# Mutational analysis of a minibinder against citrate lyase ligase

The target was the N-acetyltransferase domain of [citrate [pro-3S]-lyase] ligase from Haemophilus influenzae. Its site was a mostly helical surface that combined nonpolar side chains with an acidic patch. All structures and changes in binding were predicted by computer, and none was measured in the laboratory.

Target sequence: MQFERISTEQKKLSLIQTFLHQNALKLDEQIEYFVVGYNDNEQIVVCGGLAGNIIKCVAIDESLRGSGVALQLITELVDLAYTLKRPHLFIYTKPEYATLFKSCGFYIISDANPYVVLLENSATRLQKQCS

Starting minibinder, 88 residues: NVAPFILYFMLQKSPDDMMYVAKKQRRRIEEAIKEGESKKELRAVRKRIDEAISMLERRKKSGKLSPKAADKLIKEFKEMKEMVEKNL

Co-folded model of the target and the binder:
């Protein structure tokens, strides 16, 4: 899967907004960067956003669920955050993605809302999971 | 933050996912060396590389990772270690 970091292009933002809408998500104006993945026809099939230390707007085309590309997206977002010197991250995402993020070192800190879960990573939890 | 990303690698279970993260880790080490990373940080990276190699060897021995996949990943981390040691 080819991934691209998108920060400011208005034309690509409208394509991202369309993809998010197809996944019942709204474009968040606080997002500084999007990471998007393309299929062979140059269509957006996965995306995720970074707003400060928060990962938001995670969407994966239904046909790609279970294919491993979701982990690649998360890896690209985590890599971007580390490049920006933001290793402590929070995630607002749909409950259906919680298991995926838990496998990447994130821990659920709120799930009272049936539409959104909040997760957090930490150096202590990463070390425990690796031992 | 080169050393902490190796901890992220060690959380991965699938060989393809592990290789994807290992390749990202390699590029981060190359960039850190090019930008003149401190010897203190490079020693921390080396320590984490050794931990990653040990983890890979344990998964190979226990059968959680095929010998072929484990050997490919161990080779990647040994090459990363050589890069780091050249700059210590």
């Amino acid at each position: 899967m080819q991934f691209e970091r998108i920060s400011t292009e208005q034309k690509k933002l409208s394509l991202i907004q369309t993809f998010l809408h197809q996944n019942a998500l709204k474009l968040d104006e606080q997002i500084e960067y999007f990471v998007v993945g393309y299929n062979d026809n140059e269509q957006i099939v996965v995306c995720g956003g970074l707003a400060g230390n928060i990962i938001k707007c995670v969407a994966i085309d239904e046909s790609l669920r279970g294919s491993g590309v979701a982990l690649q997206l998360i890896t690209e977002l985590v890599d971007l955050a580390y490049t920006l010197k933001r290793p402590h991250l929070f995630i607002y995402t749909k409950p259906e993605y919680a298991t995926l993020f838990k496998s990447c070192g994130f821990y659920i800190i709120s799930d009272a809302n049936p539409y959104v879960v909040l997760l957090e990573n930490s150096a202590t939890r990463l070390q425990k999971q690796c031992s | 933050n080169v050393a902490p990303f190796i901890l992220y690698f060690m959380l991965q279970k699938s060989p393809d996912d592990m290789m994807y993260v290992a390749k990202k880790q390699r590029r981060r080490i190359e960039e850190a060396i090019k930008e003149g990373e401190s010897k203190k940080e490079l020693r921390a990276v080396r320590k984490r590389i050794d931990e990653a190699i040990s983890m890979l060897e344990r998964r190979k021995k226990s059968g959680k990772l095929s010998p072929k996949a484990a050997d490919k990943l161990i080779k990647e981390f040994k090459e990363m270690k050589e890069m780091v040691e050249k700059n210590l």

On the binder's first helix, F5 lay against target V78, D79 and Y82, while Y8 touched target C104 and hydrogen-bonded to T75. Binder L7, M10 and L11 faced the target stretch from L126 to C130. On the second helix, D17 met target L71, and Y20 rested on target Q72, T75 and E76. Binder K24 formed salt bridges with target E76 and D79, as did binder R28 with D79.

Each candidate was made from, and compared with, the best design so far, termed the reference. All mutations were in the binder.

## 1. Q12→D and R28→H

The candidate carrying Q12→D and R28→H underperformed the starting design in silico and was discarded. Q12, in a loop, had grazed target L71, while R28 had paired with target D79 and leaned on Y82. The variant could not be placed reliably, so its contacts were unknown, and the effects of the two mutations could not be separated.

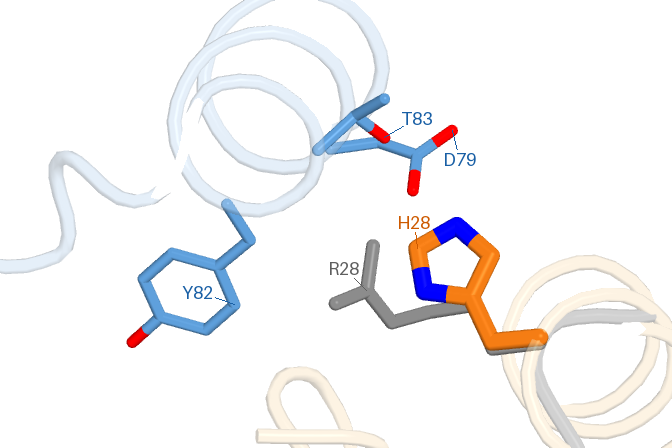
R28→H overlaid on the reference pose, with the old side chain in gray, the new one in orange and target D79, Y82 and T83 in blue. Only one of the repeated predictions is pictured each time, with dashes for its possible hydrogen bonds; the description keeps to bonds found in a majority of the models.

## 2. Y20→T

Y20→T alone underperformed by a wide margin in silico and was dropped. The tyrosine had covered target Q72, T75 and E76 and hydrogen-bonded to E76; the variant gave no dependable binding geometry. Threonine retained a hydroxyl but probably lacked the reach and broad surface to span this part of the target helix.

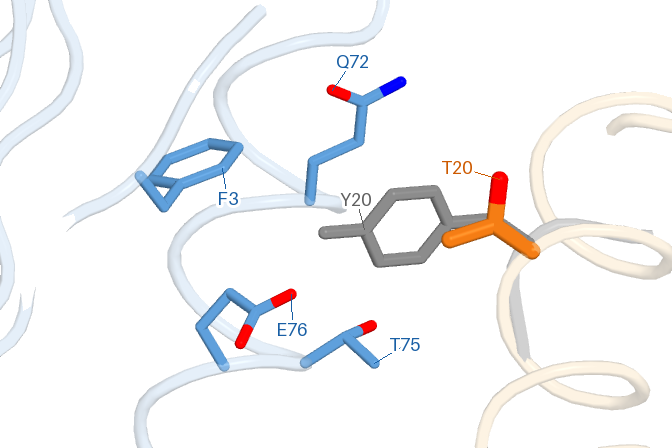
Y20→T overlaid on the reference pose, with target F3, Q72, T75 and E76.

## 3. N1→M, F5→A and D17→E

Together, N1→M, F5→A and D17→E greatly underperformed in silico and were not kept. N1 had only brushed target Y82 and P87, and D17 had touched target L71. Removing the F5 ring from target V78, D79 and Y82 was a plausible cause, but the mutations were combined and the modelled complex was uncertain.

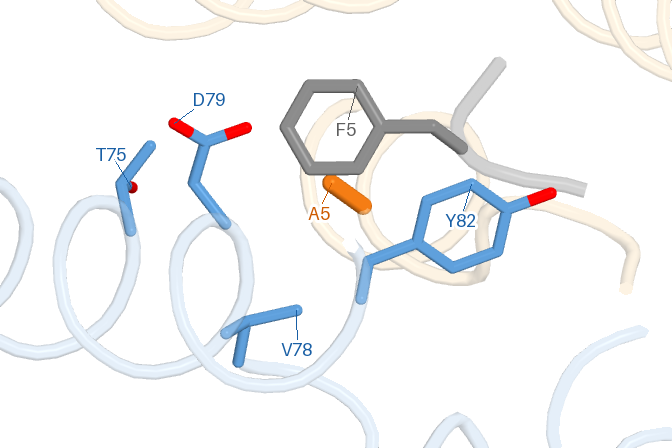
F5→A with target T75, V78, D79 and Y82.

## 4. N1→V

With N1→V, the candidate roughly matched the reference in silico, and the starting design was retained. Valine settled against target K85 and P87, where asparagine had made only glancing contact with Y82 and P87. The closer contact may have counted for little because chain ends are often mobile.

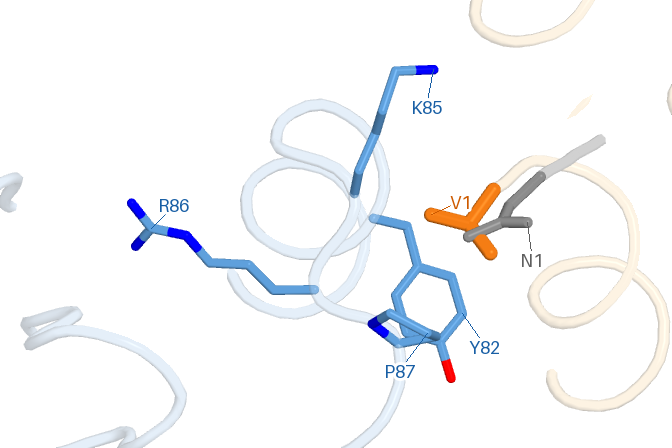
N1→V with target Y82, K85, R86 and P87.

## 5. F5→W and Y20→S

Pairing F5→W with Y20→S gave a candidate that strongly underperformed in silico and was rejected. No trustworthy pose showed how the larger tryptophan would fit against target V78, D79 and Y82. Serine, like threonine, was probably too short to replace the tyrosine's contacts with target Q72, T75 and E76, which could have accounted for the loss.

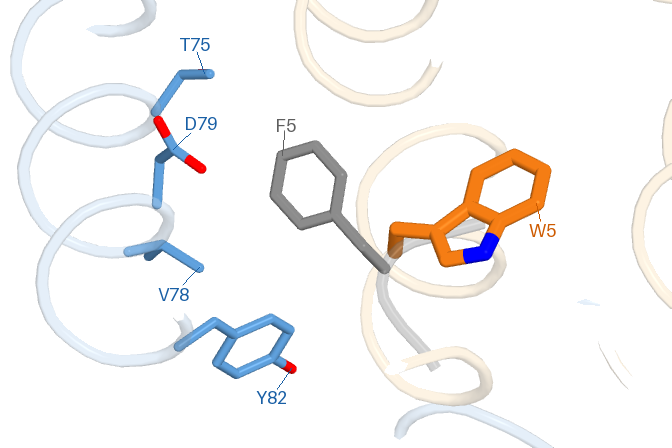
F5→W overlaid on the reference pose, with target T75, V78, D79 and Y82.

## 6. N1→V, F5→W and Y20→N

The combination of N1→V, F5→W and Y20→N underperformed heavily in silico and was set aside. Its placement on the target was unresolved. Since N1→V had been neutral alone, suspicion fell on the loss of the ring and hydrogen bond at binder position 20, the extra bulk at position 5, or both.

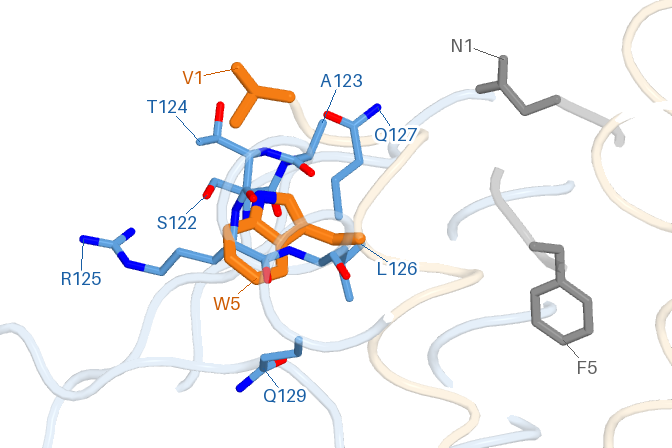
F5→W and N1→V overlaid on the reference pose, with target S122 to Q127 and Q129.

## 7. L11→V

L11→V outperformed the starting design in silico, and this candidate became the reference. Leucine had contacted target L126, Q129 and C130, whereas valine kept L126 and Q129. A smaller nonpolar side chain may have let the first helix sit more comfortably, although the contacts alone did not explain the gain.

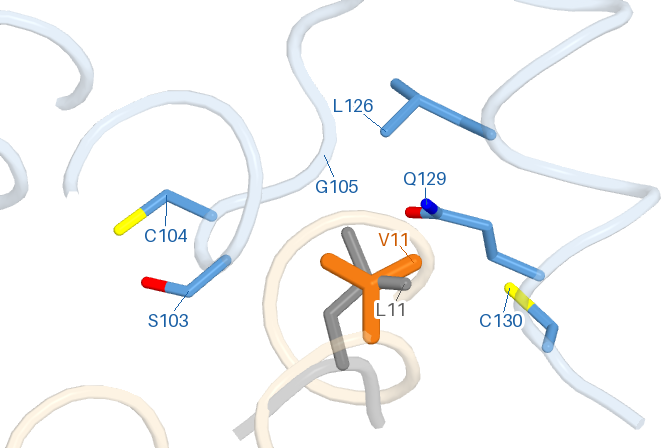
L11→V with target S103, C104, G105, L126, Q129 and C130.

## 8. D17→N, K24→Q and R48→F

A candidate with D17→N, K24→Q and R48→F performed on a par with the reference in silico and was not adopted. N17 stayed on target L71 and added a hydrogen bond to T75. Q24 replaced the salt bridges to target E76 and D79 with hydrogen bonds, and F48, on the third helix, made no lasting contact.

Elsewhere, binder K13 gained a backbone hydrogen bond with target S103 and binder V21 reached target T75, while binder V11 and R28 no longer rested on target Q129 and Y82, respectively. Gains and losses may have cancelled.

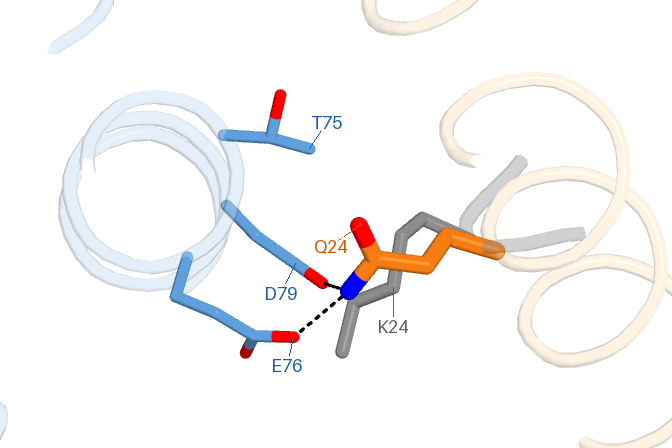
K24→Q with target T75, E76 and D79.

## 9. P4→F

The P4→F candidate underperformed in silico, leaving the reference unchanged. Proline, at the start of the first helix, had only skimmed target Y82, while phenylalanine reached Y82, P87, A123 and L126. The broader contact did not explain the decline; proline may have been useful in starting the helix, or the ring may have disturbed its seating.

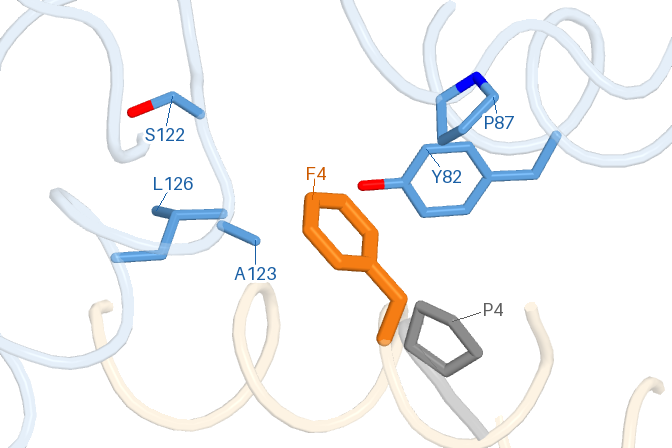
P4→F with target Y82, P87, S122, A123 and L126.

## 10. L7→R and Y20→F

Introduced together, L7→R and Y20→F underperformed severely in silico and were discarded. L7 had lain against target C130, and the variant's contacts could not be assigned. Phenylalanine preserved the ring of Y20 but not the hydroxyl that bonded to target E76. That bond may have mattered, although the arginine could also have been responsible.

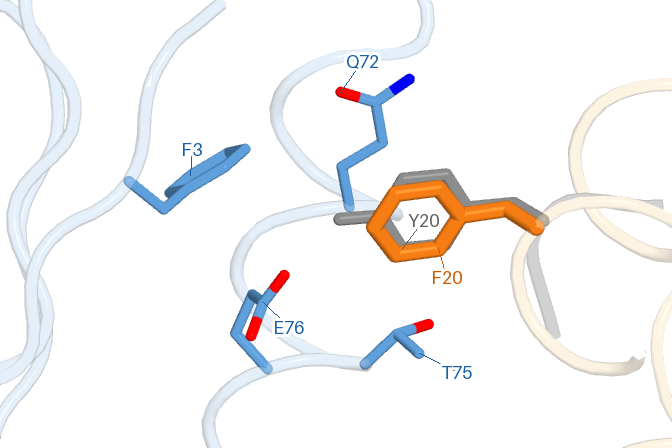
Y20→F with target F3, Q72, T75 and E76.

## 11. F5→D and R48→E

F5→D with R48→E greatly underperformed in silico, and neither was retained. No reliable complex emerged. R48 had scarcely reached target Q127, whereas F5 had been seated on target V78, D79 and Y82. Aspartate would have removed nonpolar surface and brought a negative charge near D79, a likely contributor to the loss.

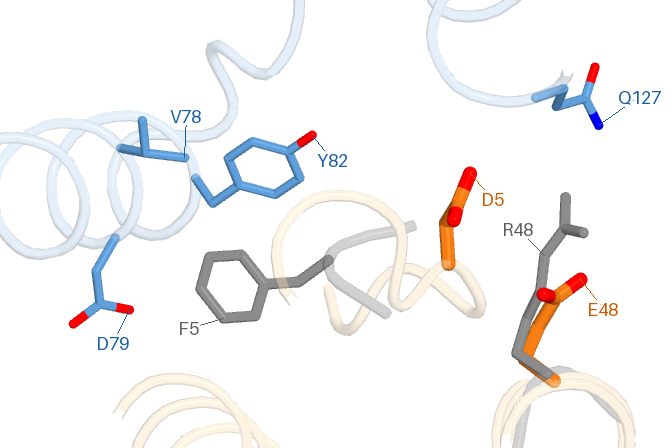
F5→D and R48→E overlaid on the reference pose, with target V78, D79, Y82 and Q127.

## 12. A3→R

On its own, A3→R underperformed sharply in silico and was rejected. A3, in the binder's N-terminal loop, had made no persistent target contact, and the variant could not be positioned with confidence. The contacts therefore offered no explanation.

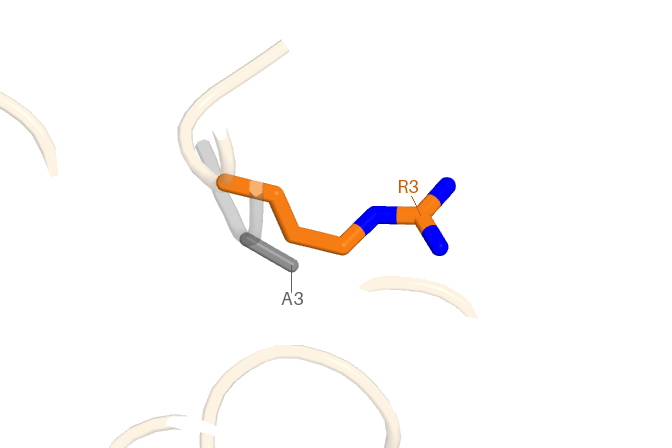
A3→R overlaid on the reference pose, with no target residue near enough to be drawn.

## 13. Q12→F and R28→P

The candidate bearing Q12→F and R28→P underperformed by a large margin in silico and was dropped. Q12 had lightly touched target L71, S103 and C104. In this reference, R28 had formed a salt bridge with target D79, rested on Y82, and hydrogen-bonded to T83 and the backbone of D79 and Y82. Proline could offer none of those bonds and may have distorted the second helix, but the pose was uncertain and neither mutation was isolated.

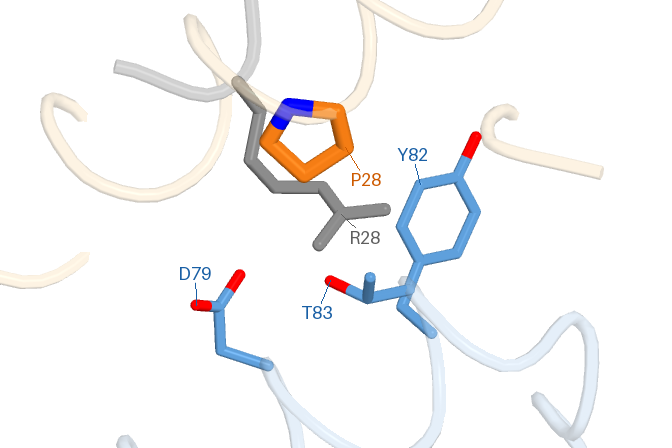
R28→P with target D79, Y82 and T83.

## 14. D17→N and R28→N

Together, D17→N and R28→N outperformed the reference in silico and were carried forward with V11. N17 remained against target L71, N28 reduced the arginine's network to hydrogen bonding with target D79, and binder V21 gained contact with target T75. The salt bridge from binder position 28 was thus dispensable here. Removing a charge beside nonpolar target L71 may have helped, though D17→N had also been part of the neutral candidate 8.

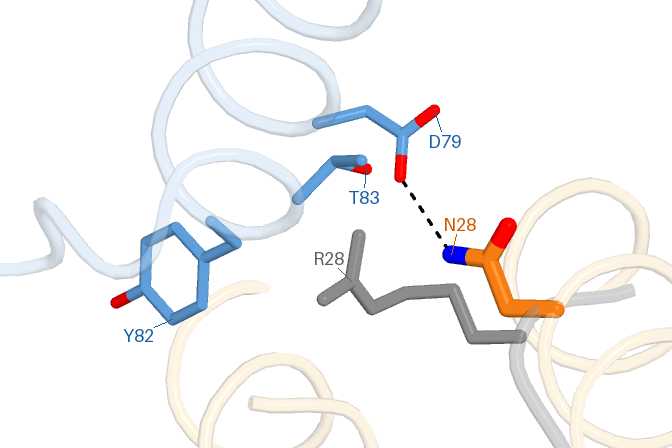
R28→N with target D79, Y82 and T83.

## 15. A3→R and Y8→M

Combining A3→R and Y8→M produced a candidate that strongly underperformed in silico and was not kept. Unlike alanine, R3 engaged the target, forming a salt bridge with D79, touching Y82 and hydrogen-bonding to T83. M8 kept target T75 and C104 but lost V78 and the hydrogen bond to T75.

Other contacts shifted: binder F5 exchanged target Y82 for T75, and binder V21 left T75. Because A3→R had been damaging alone, the loss could not be assigned to methionine.

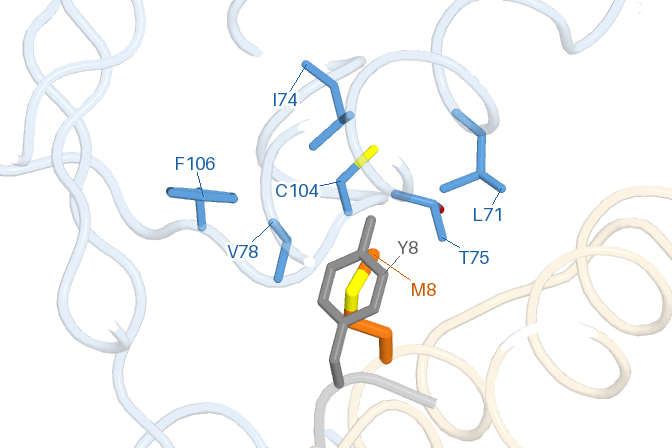
Y8→M with target L71, I74, T75, V78, C104 and F106.

## 16. F5→D

As a single mutation, F5→D underperformed in silico and was discarded. Aspartate still touched target Y82, but it gave up V78 and sat close to the similarly charged D79. Repulsion and lost nonpolar contact probably outweighed a new backbone hydrogen bond between binder K13 and target S103.

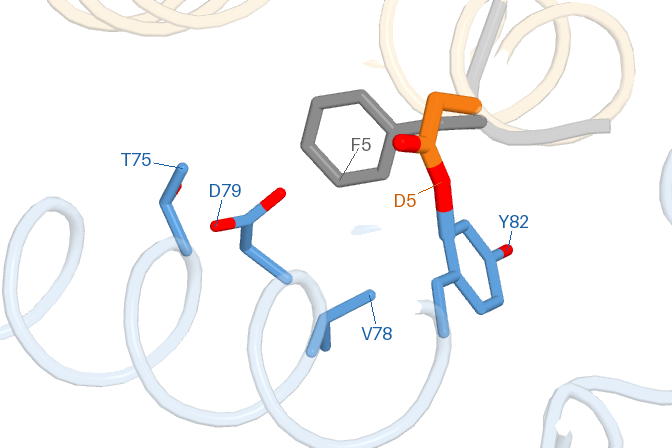
F5→D with target T75, V78, D79 and Y82.

## 17. F5→L, L7→K and N17→H

The candidate with F5→L, L7→K and N17→H outperformed the reference in silico and replaced it. L5 held target D79 and Y82 without reaching V78, K7 only grazed target C130, and binder V11 lost contact with target G105. H17 stayed against target L71 and added a hydrogen bond to T75. That bond may have contributed, but no mutation could be credited individually.

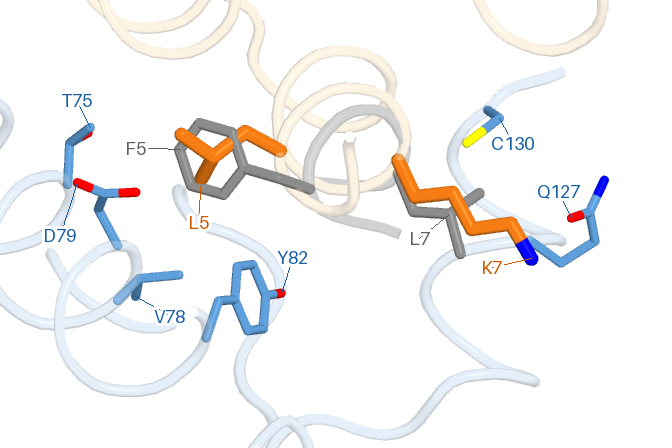
F5→L and L7→K with target T75, V78, D79, Y82, Q127 and C130.

## 18. M10→E, H17→M and N28→W

M10→E, H17→M and N28→W jointly underperformed by a wide margin in silico and were rejected. E10 lost methionine's contact with target C130. M17 touched target L71 and Q72 but no longer bonded to T75, while W28 kept a hydrogen bond to target D79 and added contact with Y82 and T83.

Binder Q12 also lost its bond to the backbone of target C104, and binder V21 parted from target T75. These scattered losses apparently outweighed the added surface.

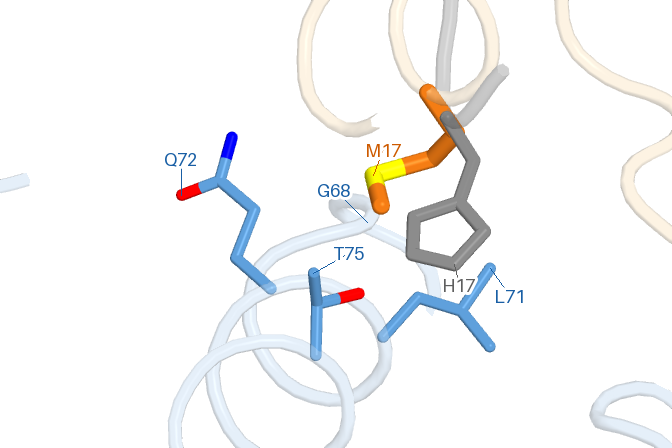
H17→M with target G68, L71, Q72 and T75.

## 19. Y8→W and M10→W

With Y8→W and M10→W, the candidate underperformed heavily in silico, and the reference stood. Y8 had lain on target T75, V78 and C104; W8 contacted I74, V78, C104 and F106 and hydrogen-bonded to T75. W10 lost target C130 and found no stable partner. That loss or crowding by the larger rings may have been responsible.

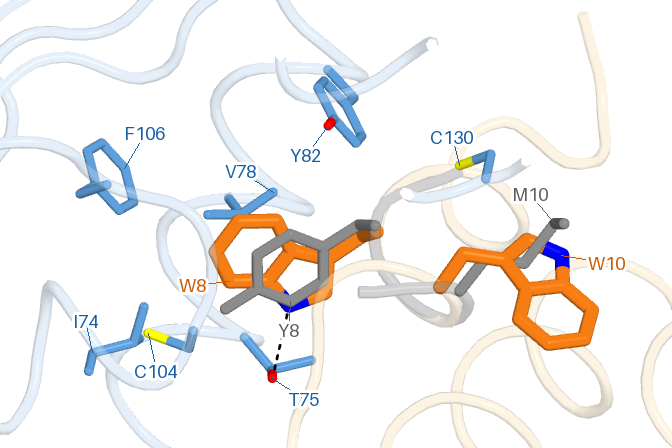
Y8→W and M10→W with target I74, T75, V78, Y82, C104, F106 and C130.

## Final design and preferences of the site

Candidate 17 was the best design overall. It carried F5→L, L7→K, L11→V, D17→H and R28→N, far outperformed the starting design in silico, and had a confidently predicted interface.

Final sequence: NVAPLIKYFMVQKSPDHMMYVAKKQRRNIEEAIKEGESKKELRAVRKRIDEAISMLERRKKSGKLSPKAADKLIKEFKEMKEMVEKNL

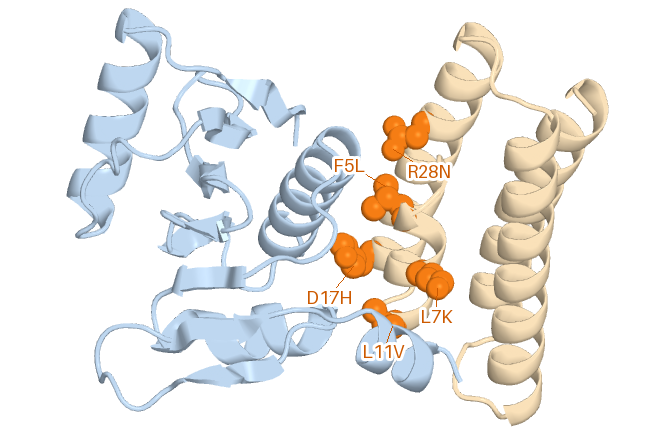
The whole final complex, with the target in pale blue, the binder in pale orange and side chains that differ from the start as orange spheres.

The predictions favored a binder whose first two helices engaged the target helix running from L71 to Y82. Tyrosine was preferred at binder position 20, lying on target Q72 and T75 and bonding to E76. Every candidate that replaced it fared far worse, although only threonine was tested alone. On the first helix, the favored residues were leucine or phenylalanine at position 5 against target D79 and Y82, and a compact valine at 11 against target L126 and Q129.

Support for the other positions came only from combined mutations. It pointed to binder Y8 on target T75, V78 and C104, binder M10 on target C130, and histidine or asparagine at binder position 17 beside target L71 and T75. The target's acidic patch, E76 and D79, accepted hydrogen-bond donors with or without charge: lysine or glutamine at binder position 24 and asparagine at 28.

Within the binder, the predictions disfavored a short side chain at position 20, aspartate at 5, arginine at 3 and phenylalanine at 4, and less certainly proline at 28. Larger rings at positions 4, 8 and 28 reached more of the target, yet every candidate carrying them underperformed in silico.